# Designing a nanobody against CutA

The starting design is a 122-residue nanobody set against the strands and adjoining loops of CutA, a bacterial divalent-cation tolerance protein. All structures and binding effects here are computed predictions, not experimental findings.

Target: MTEMLVVFTTFAREEDAARVVRTLVEERLAACGNLLPGARSLYRWQGAVADEREVVAILKTRKQDWSALLSRLHELHPYDTPECIAVRVAAGAPKYLAWLEQSLEPDPS

Starting design: EVQLVESGGGLVQPGGSLTLSCAASGFTVNDYIMAWYRQAPGKKRELVAGISISGSTLYMDSVKGRFTISRDNAKNSVYLQMNSLRAEDTAVYYCAATKISYPQYESDFKYWGQGTLVTVSS

Structure prediction before any mutation:
């Protein structure tokens, strides 16, 4: 049974998100990605709470591809320490999960 | 080579205004989180203001409403407009840059300028 992951990461700019996610899909490290603009990231910065506009990227991949995906994301991402966390897919439609797995396999010659 | 060069410091009376400039070379300011820090005599260096890659700004309570951070990508520079200056604003002001997302500490900033002195006195 192939274990699937949903991966979350954030970008300051949508054009950066699109470029990075496109590369990850082209390289078959993610089956697909969703770009959700209009997020607000609130976090503590030295005694104040920052409130920053960001884009959330949601990627789908396999657990076996996680290390390669994380390594490549770290190379491509504009941030030095980008958010990159994953959750396991507990269930999915069988045809969709099959498409997900196929999208991550190289084409036969 | 990366450099940050501050300018615009000087002597000003209480209630006065100054504009600090930070010119960057070796990188594009729009791709970095930029901040101003200050160090008063005998004190620890402290955050004053920050501007994120998306352009969102942050201010410490002691300067909120009086100081404004801004960025000019065409001039590859960051500015600190300081209004209603007080004696306690006397410090050396430093420009700093990082690509670490969500920075929390001074040590998260990789690049620093040499500083520019602001003196507020009668």
């Amino acid at each position: 049974m192939t274990e699937m992951l949903v991966v979350f990461t954030t970008f300051a700019r949508e054009e950066d998100a699109a470029r990075v996610v496109r590369t990850l899909v082209e390289e078959r490290l993610a089956a697909c990605g969703n770009l959700l603009p209009g997020a607000r990231s609130l976090y503590r910065w030295q005694g104040a709470v920052a409130d920053e506009r960001e884009v959330v990227a949601i990627l789908k991949t396999r657990k076996q591809d996680w290390s390669a995906l994380l390594s490549r994301l770290h190379e491509l991402h504009p941030y030095d320490t980008p958010e990159c966390i994953a959750v396991r897919v507990a269930a999915g439609a069988p045809k969709y999960l099959a498409w997900l797995e196929q999208s991550l396999e190289p084409d036969p010659s | 080579e990366v450099q940050l060069v501050e300018s615009g410091g000087g002597l000003v009376q209480p209630g006065g205004s100054l504009t600090l400039s930070c010119a960057a070379s070796g990188f594009t300011v729009n791709d970095y989180i930029m901040a101003w820090y200050r160090q008063a005599p005998g004190k620890k260096r402290e955050l004053v203001a920050g501007i994120s890659i998306s352009g969102s700004t942050l201010y410490m309570d002691s300067v909120k409403g009086r100081f404004t951070i801004s960025r000019d990508n065409a001039k590859n520079s960051v500015y600190l407009q300081m209004n209603s200056l007080r004696a306690e604003d006397t410090a050396v002001y430093y420009c700093a840059a990082t690509k670490i997302s969500y920075p929390q500490y001074e040590s998260d900033f990789k690049y620093w300028g040499q500083g520019t002195l602001v003196t507020v006195s009668s």

Numbering runs sequentially along each chain, without an antibody scheme. Binder residues I33, A35, L47, L58, P103 and F109 surround target W45. CDR1 also meets target R13, CDR2 lies along target D51 to R53, and CDR3 reaches target Y43, E54 and D80. Substitutions always refer to the binder, and the starting design is the current lead.

## Mutant 1

Does the S52->G/I53->T mutant hold the target more tightly?

Prediction: Seemingly not; its grip stays similar. Both CDR2 residues shrink, easing away from target E52, A12 and Y79. A new hydrogen bond from binder S54 to target E52 may compensate. The lead stands.

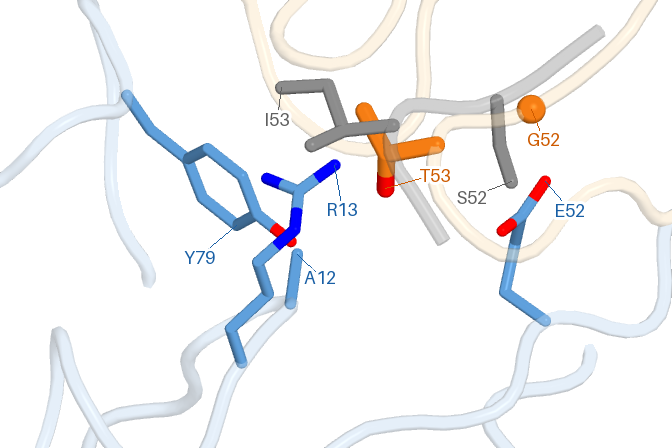
S52->G/I53->T near target A12, R13, E52 and Y79, with old side chains gray, new ones orange and target residues blue. The close-ups each come from a single predicted structure, whose polar contacts are dashed; the discussion ignores those that don't recur across predictions.

## Mutant 2

Does A35->R/S54->H make a better binder?

Prediction: No, a worse one. Binder A35 sat against target W45, and S54 hydrogen-bonded to the backbone of target R53. Arginine may be too bulky beside the tryptophan, but no reliable pose emerges.

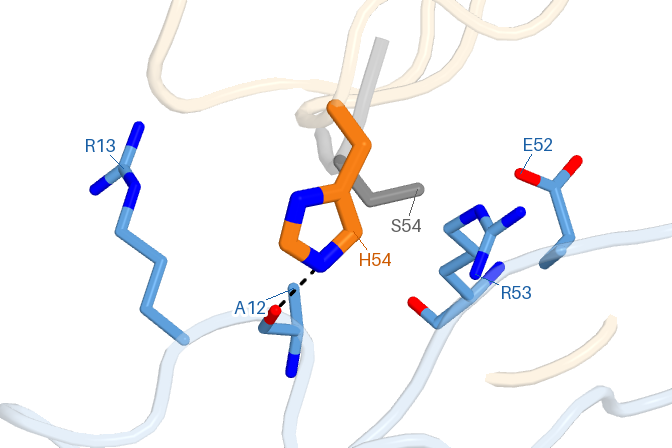
S54->H near target A12, R13, E52 and R53.

## Mutant 3

Is K99->Y/I100->N an upgrade?

Prediction: No, a downgrade. In the lead's CDR3, K99 pairs its backbone with that of target D80, which I100 only grazes. The mutant cannot be placed confidently, leaving the cause open.

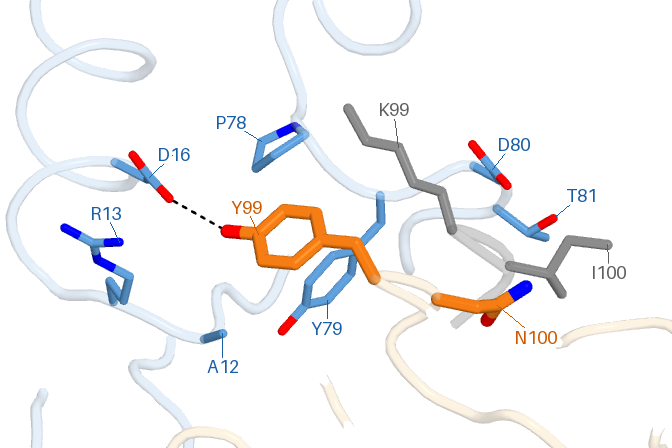
K99->Y/I100->N near target P78, Y79, D80 and T81.

## Mutant 4

Is I53->R/Y102->R affinity-enhancing, affinity-reducing or neutral?

Prediction: Affinity-enhancing, and it becomes the current lead. In CDR3, R102 trades tyrosine's hydrogen bonds to target T10 and E54 for one to target S41, plus salt bridges with target E54 and E83. Binder R53 still rests against target A12 and Y79 and bridges to target E52. Matching these acids with positive charges probably helps.

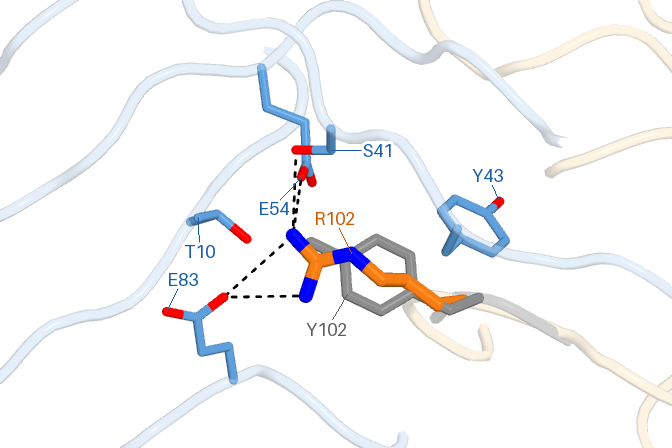
Y102->R near target T10, S41, Y43, E54 and E83.

## Mutant 5

True or false: K99->R/F109->W weakens binding?

Prediction: True. Binder R99 adds a salt bridge with target D80 and a hydrogen bond to the backbone of target P78, while W109 keeps phenylalanine's contact with target W45. These contacts do not explain the loss.

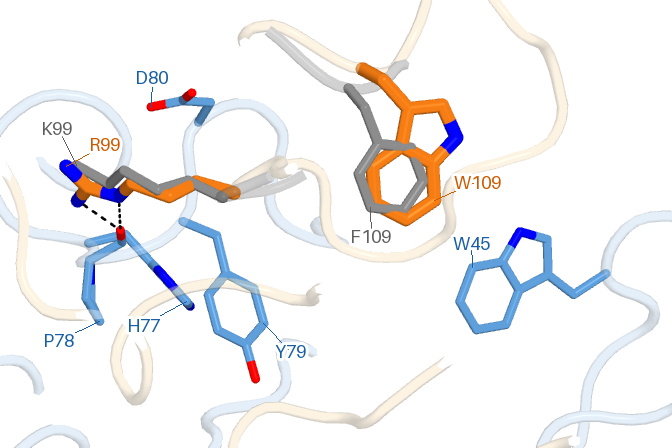
K99->R/F109->W near target W45, P78 and D80.

## Mutant 6

Does the K99->H/Q104->T mutant hold on more tightly?

Prediction: Seemingly not; its grip loosens. Binder H99 gains a hydrogen bond to the target backbone at P78, and T104 gains others at target R44 and Q46. With bonds added, the decline has no evident cause.

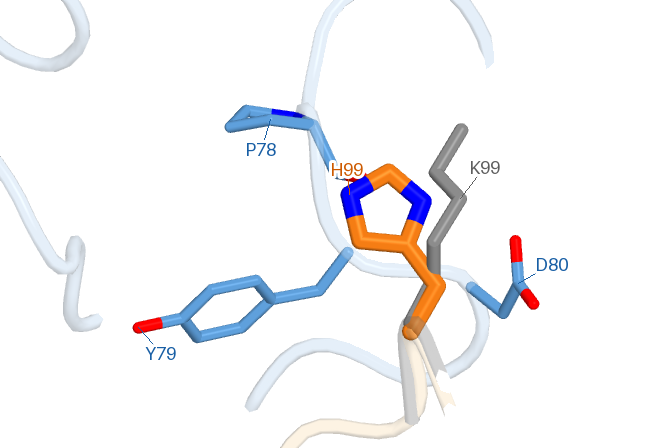
K99->H near target P78, Y79 and D80.

## Mutant 7

Does S56->K/F109->Y improve the binder?

Prediction: No, it makes it worse. Binder K56 gives up serine's hydrogen bond to the backbone of target D51 and nears target R40, which may repel it. Binder Y109 hydrogen-bonds to target W45, but binder A35 loses contact with that ring.

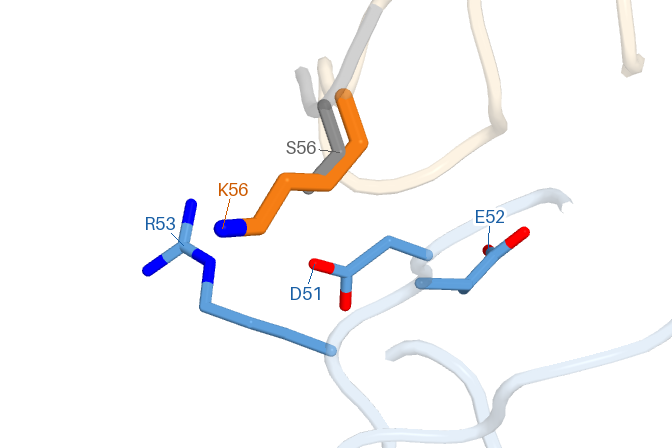
S56->K near target D51, E52 and R53.

## Mutant 8

Is S52->A/R53->I an upgrade?

Prediction: No, more of a sidegrade, so the lead stays. Binder A52 still touches target E52, while I53 loses the salt bridge there but keeps the contacts with target A12 and Y79. This suggests that binder R102 supplied much of mutant 4's gain.

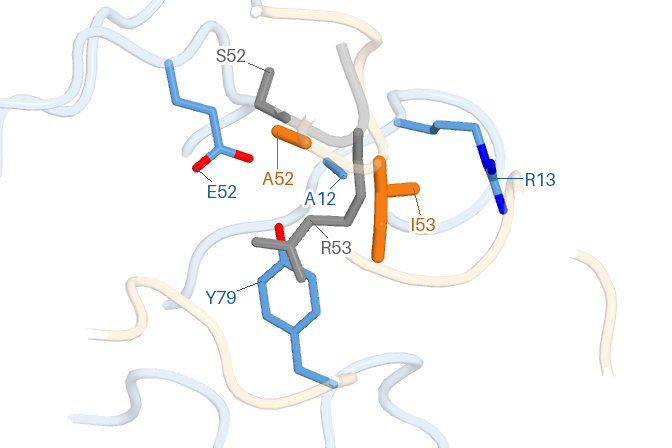
S52->A/R53->I near target A12, R13, E52 and Y79.

## Mutant 9

Does G50->L/R53->Y enhance affinity, reduce it or leave it alone?

Prediction: It reduces it greatly. Binder G50 lay at the edge of target W45, where leucine may lack room, and tyrosine cannot reproduce arginine's salt bridge with target E52. Without a dependable pose, both explanations are tentative.

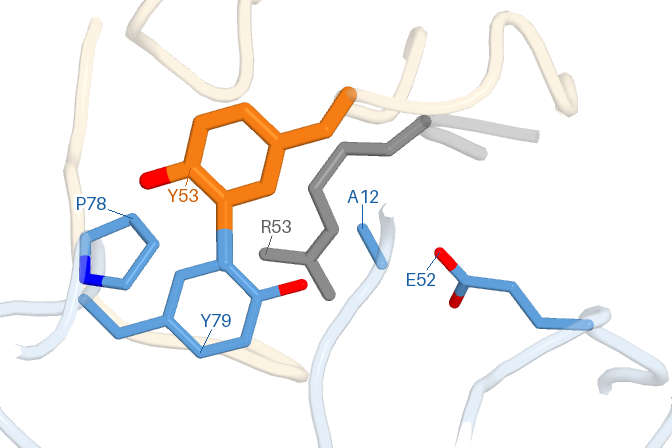
R53->Y near target A12, E52, P78 and Y79.

## Mutant 10

True or false: S52->G/S101->G makes a weaker binder?

Prediction: False; it binds more strongly and becomes the current lead. In CDR3, G101 exchanges contact with target Y79 for a backbone hydrogen bond with target D80. Target E52 loses its salt bridge but gains hydrogen bonds with binder S54 and the backbone of binder R53. The glycines may let both loops settle more comfortably.

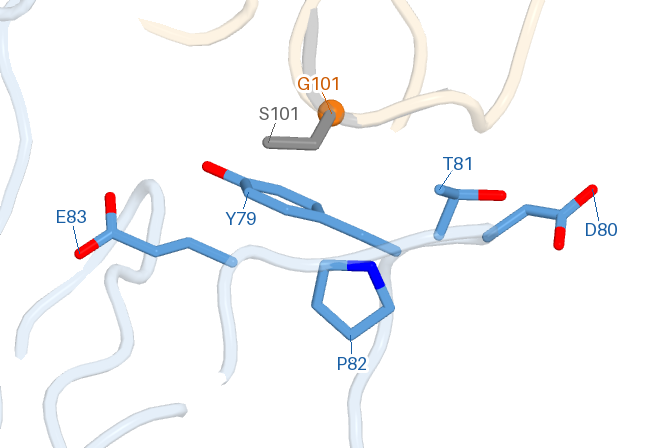
S101->G near target Y79, D80, T81 and E83.

## Mutant 11

Does L58->Y/K99->N tighten the hold on CutA?

Prediction: Seemingly not; it loosens. Binder Y58 adds hydrogen bonds to target D51 and E52, and N99 keeps the backbone link to target D80. However, binder A35 and P103 both leave target W45, so the larger ring may disturb that hydrophobic cluster.

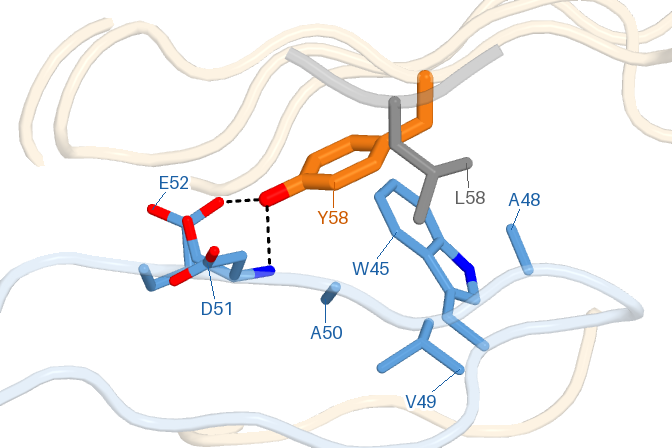
L58->Y near target W45, A50, D51 and E52.

## Mutant 12

Does R53->N/Y105->Q make a better binder?

Prediction: No, a worse one. Binder N53 still meets target A12 but no longer lies against target Y79, a plausible cost of its shorter side chain. CDR3 position 105 only brushes target W45 and Q46 either way.

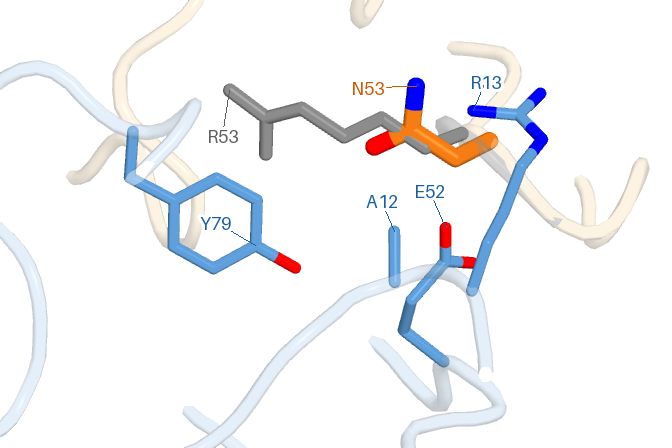
R53->N near target A12, R13, E52 and Y79.

## Mutant 13

Is G52->S/R102->E an upgrade?

Prediction: No, a large downgrade. Binder E102 puts negative charge beside target E54 and E83, where arginine made salt bridges, so repulsion is the likely main cause. With serine restored, CDR2 also returns to its earlier bonding with target E52.

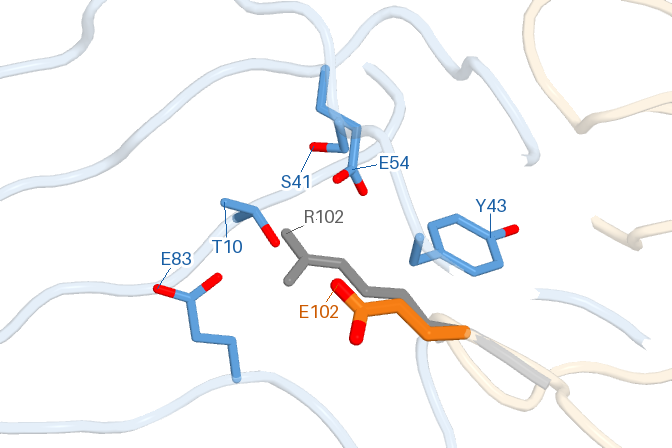
R102->E near target S41, Y43, E54 and E83.

## Mutant 14

Is N30->Q/Y105->W affinity-enhancing, affinity-reducing or neutral?

Prediction: Neutral, and the lead is unchanged. In CDR1, Q30 loses a backbone hydrogen bond to target R13, while binder W105 makes fuller contact with target Q46. The two effects may cancel.

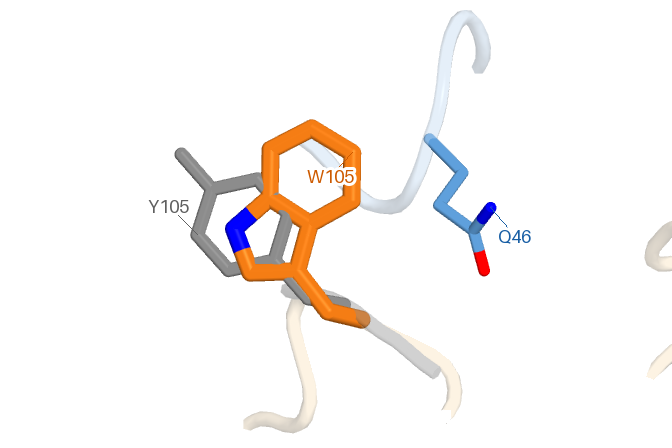
Y105->W near target Q46.

## Mutant 15

True or false: D31->F/Q104->Y weakens binding?

Prediction: True. Binder F31 leans on target R13 but cannot replace aspartate's salt bridge, the likeliest source of the loss. Binder Y104, like glutamine, only skims target R44, W45 and Q46.

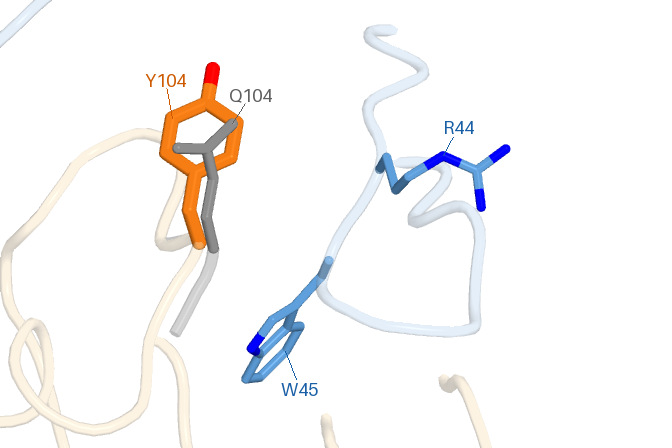
Q104->Y near target R44 and W45.

## Mutant 16

Does the R53->K/P103->E mutant grip more tightly?

Prediction: Seemingly not; its grip loosens sharply, and its placement is uncertain. Lysine keeps the charge at binder position 53, whereas glutamate replaces a proline nestled against target Y43 and W45. An acid probably suits those aromatic rings poorly.

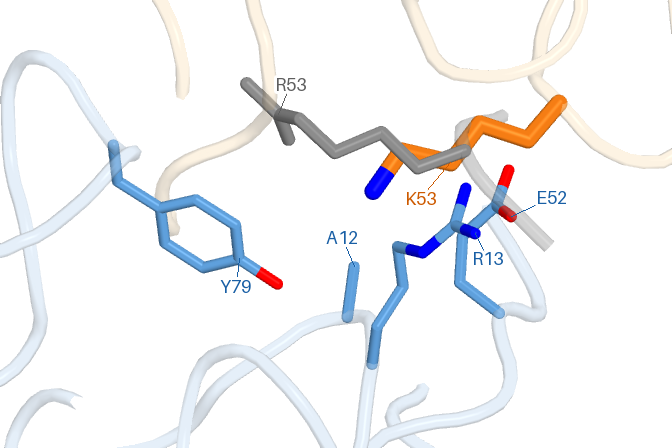
R53->K near target A12, R13, E52 and Y79.

## Mutant 17

Does R53->I/F109->Y improve the binder?

Prediction: No, it makes it far worse, with no trustworthy pose. Binder I53 was tolerated in mutant 8, while Y109 also featured in mutant 7's loss. An added hydroxyl beside target W45 is therefore suspect, though isoleucine may behave differently next to binder G52.

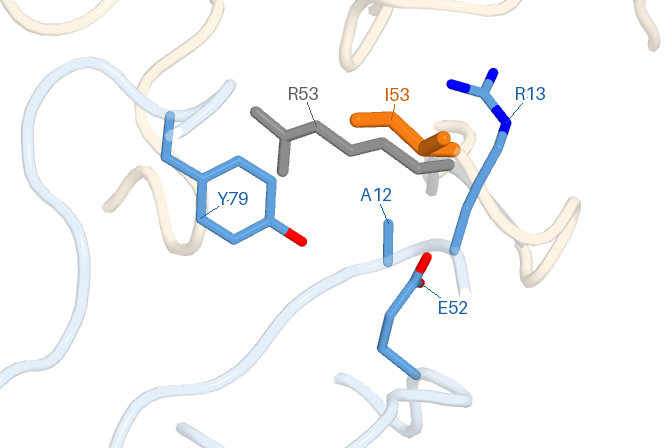
R53->I near target A12, R13, E52 and Y79.

## Mutant 18

Is L58->I/G101->R an upgrade?

Prediction: Yes, an upgrade, and now the current lead. Binder R101 hydrogen-bonds to target T10, lies against target Y79 and takes over the salt bridges to target E54 and E83 from binder R102. Binder I58 preserves contact with target W45, A48 and A50. Arginine's broader contacts may explain the gain, but neither substitution is tested alone.

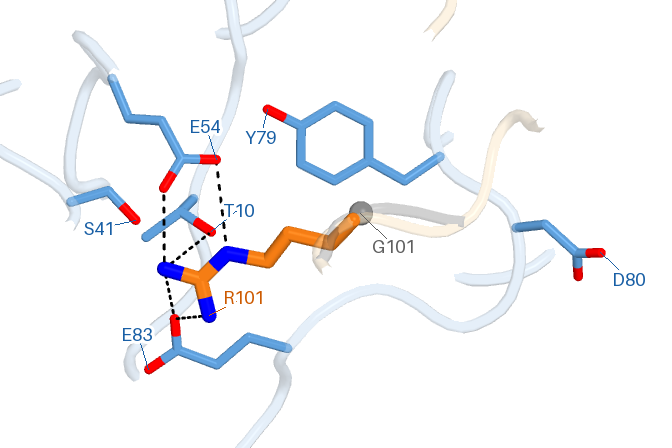
G101->R near target T10, E54, Y79 and E83.

## Mutant 19

Does N30->W/S54->Q enhance affinity, reduce it or leave it alone?

Prediction: It reduces it. Binder W30 settles against target R13, while Q54 loses serine's side-chain hydrogen bonds to target E52 and R53 and bonds elsewhere. That exchange may be costly, as may binder R71 approaching the like-charged target R13.

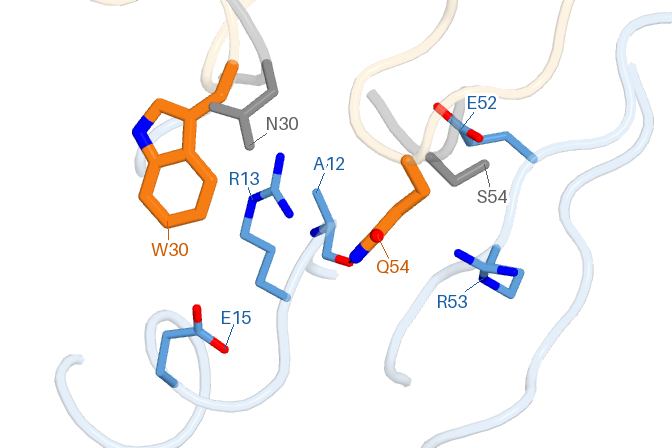
N30->W/S54->Q near target A12, R13, E52 and R53.

## What CutA wants from a binder

The best design is mutant 18, carrying S52->G/I53->R/L58->I/S101->R/Y102->R relative to the start. It is predicted to bind far better than the starting design, with moderate confidence in the modelled interface.

Final design: EVQLVESGGGLVQPGGSLTLSCAASGFTVNDYIMAWYRQAPGKKRELVAGIGRSGSTIYMDSVKGRFTISRDNAKNSVYLQMNSLRAEDTAVYYCAATKIRRPQYESDFKYWGQGTLVTVSS

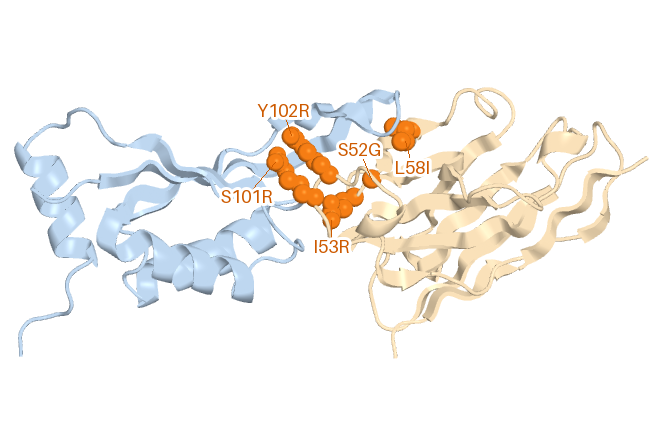
The final complex, with the target pale blue, the binder pale orange and side chains that differ from the start as orange spheres.

The predictions favor positive charge facing target E54 and E83, supplied by arginine at binder positions 101 and 102. Around target W45, they favor a nonpolar cluster of binder I33, A35, L47, P103 and F109, with isoleucine or leucine at 58. Mutants that add bulk or polarity to this cluster fare worse, although each carries a second substitution.

Elsewhere on the binder, they favor aspartate at 31 for target R13, a small residue at 52, a side chain at 53 that reaches target Y79, and hydrogen-bonding serines at 54 and 56. Binder K99 is worth keeping, since every mutant replacing it declines. The predictions argue against acids at binder positions 102 and 103, against bringing like charges together, and against assuming that extra hydrogen bonds mean tighter binding.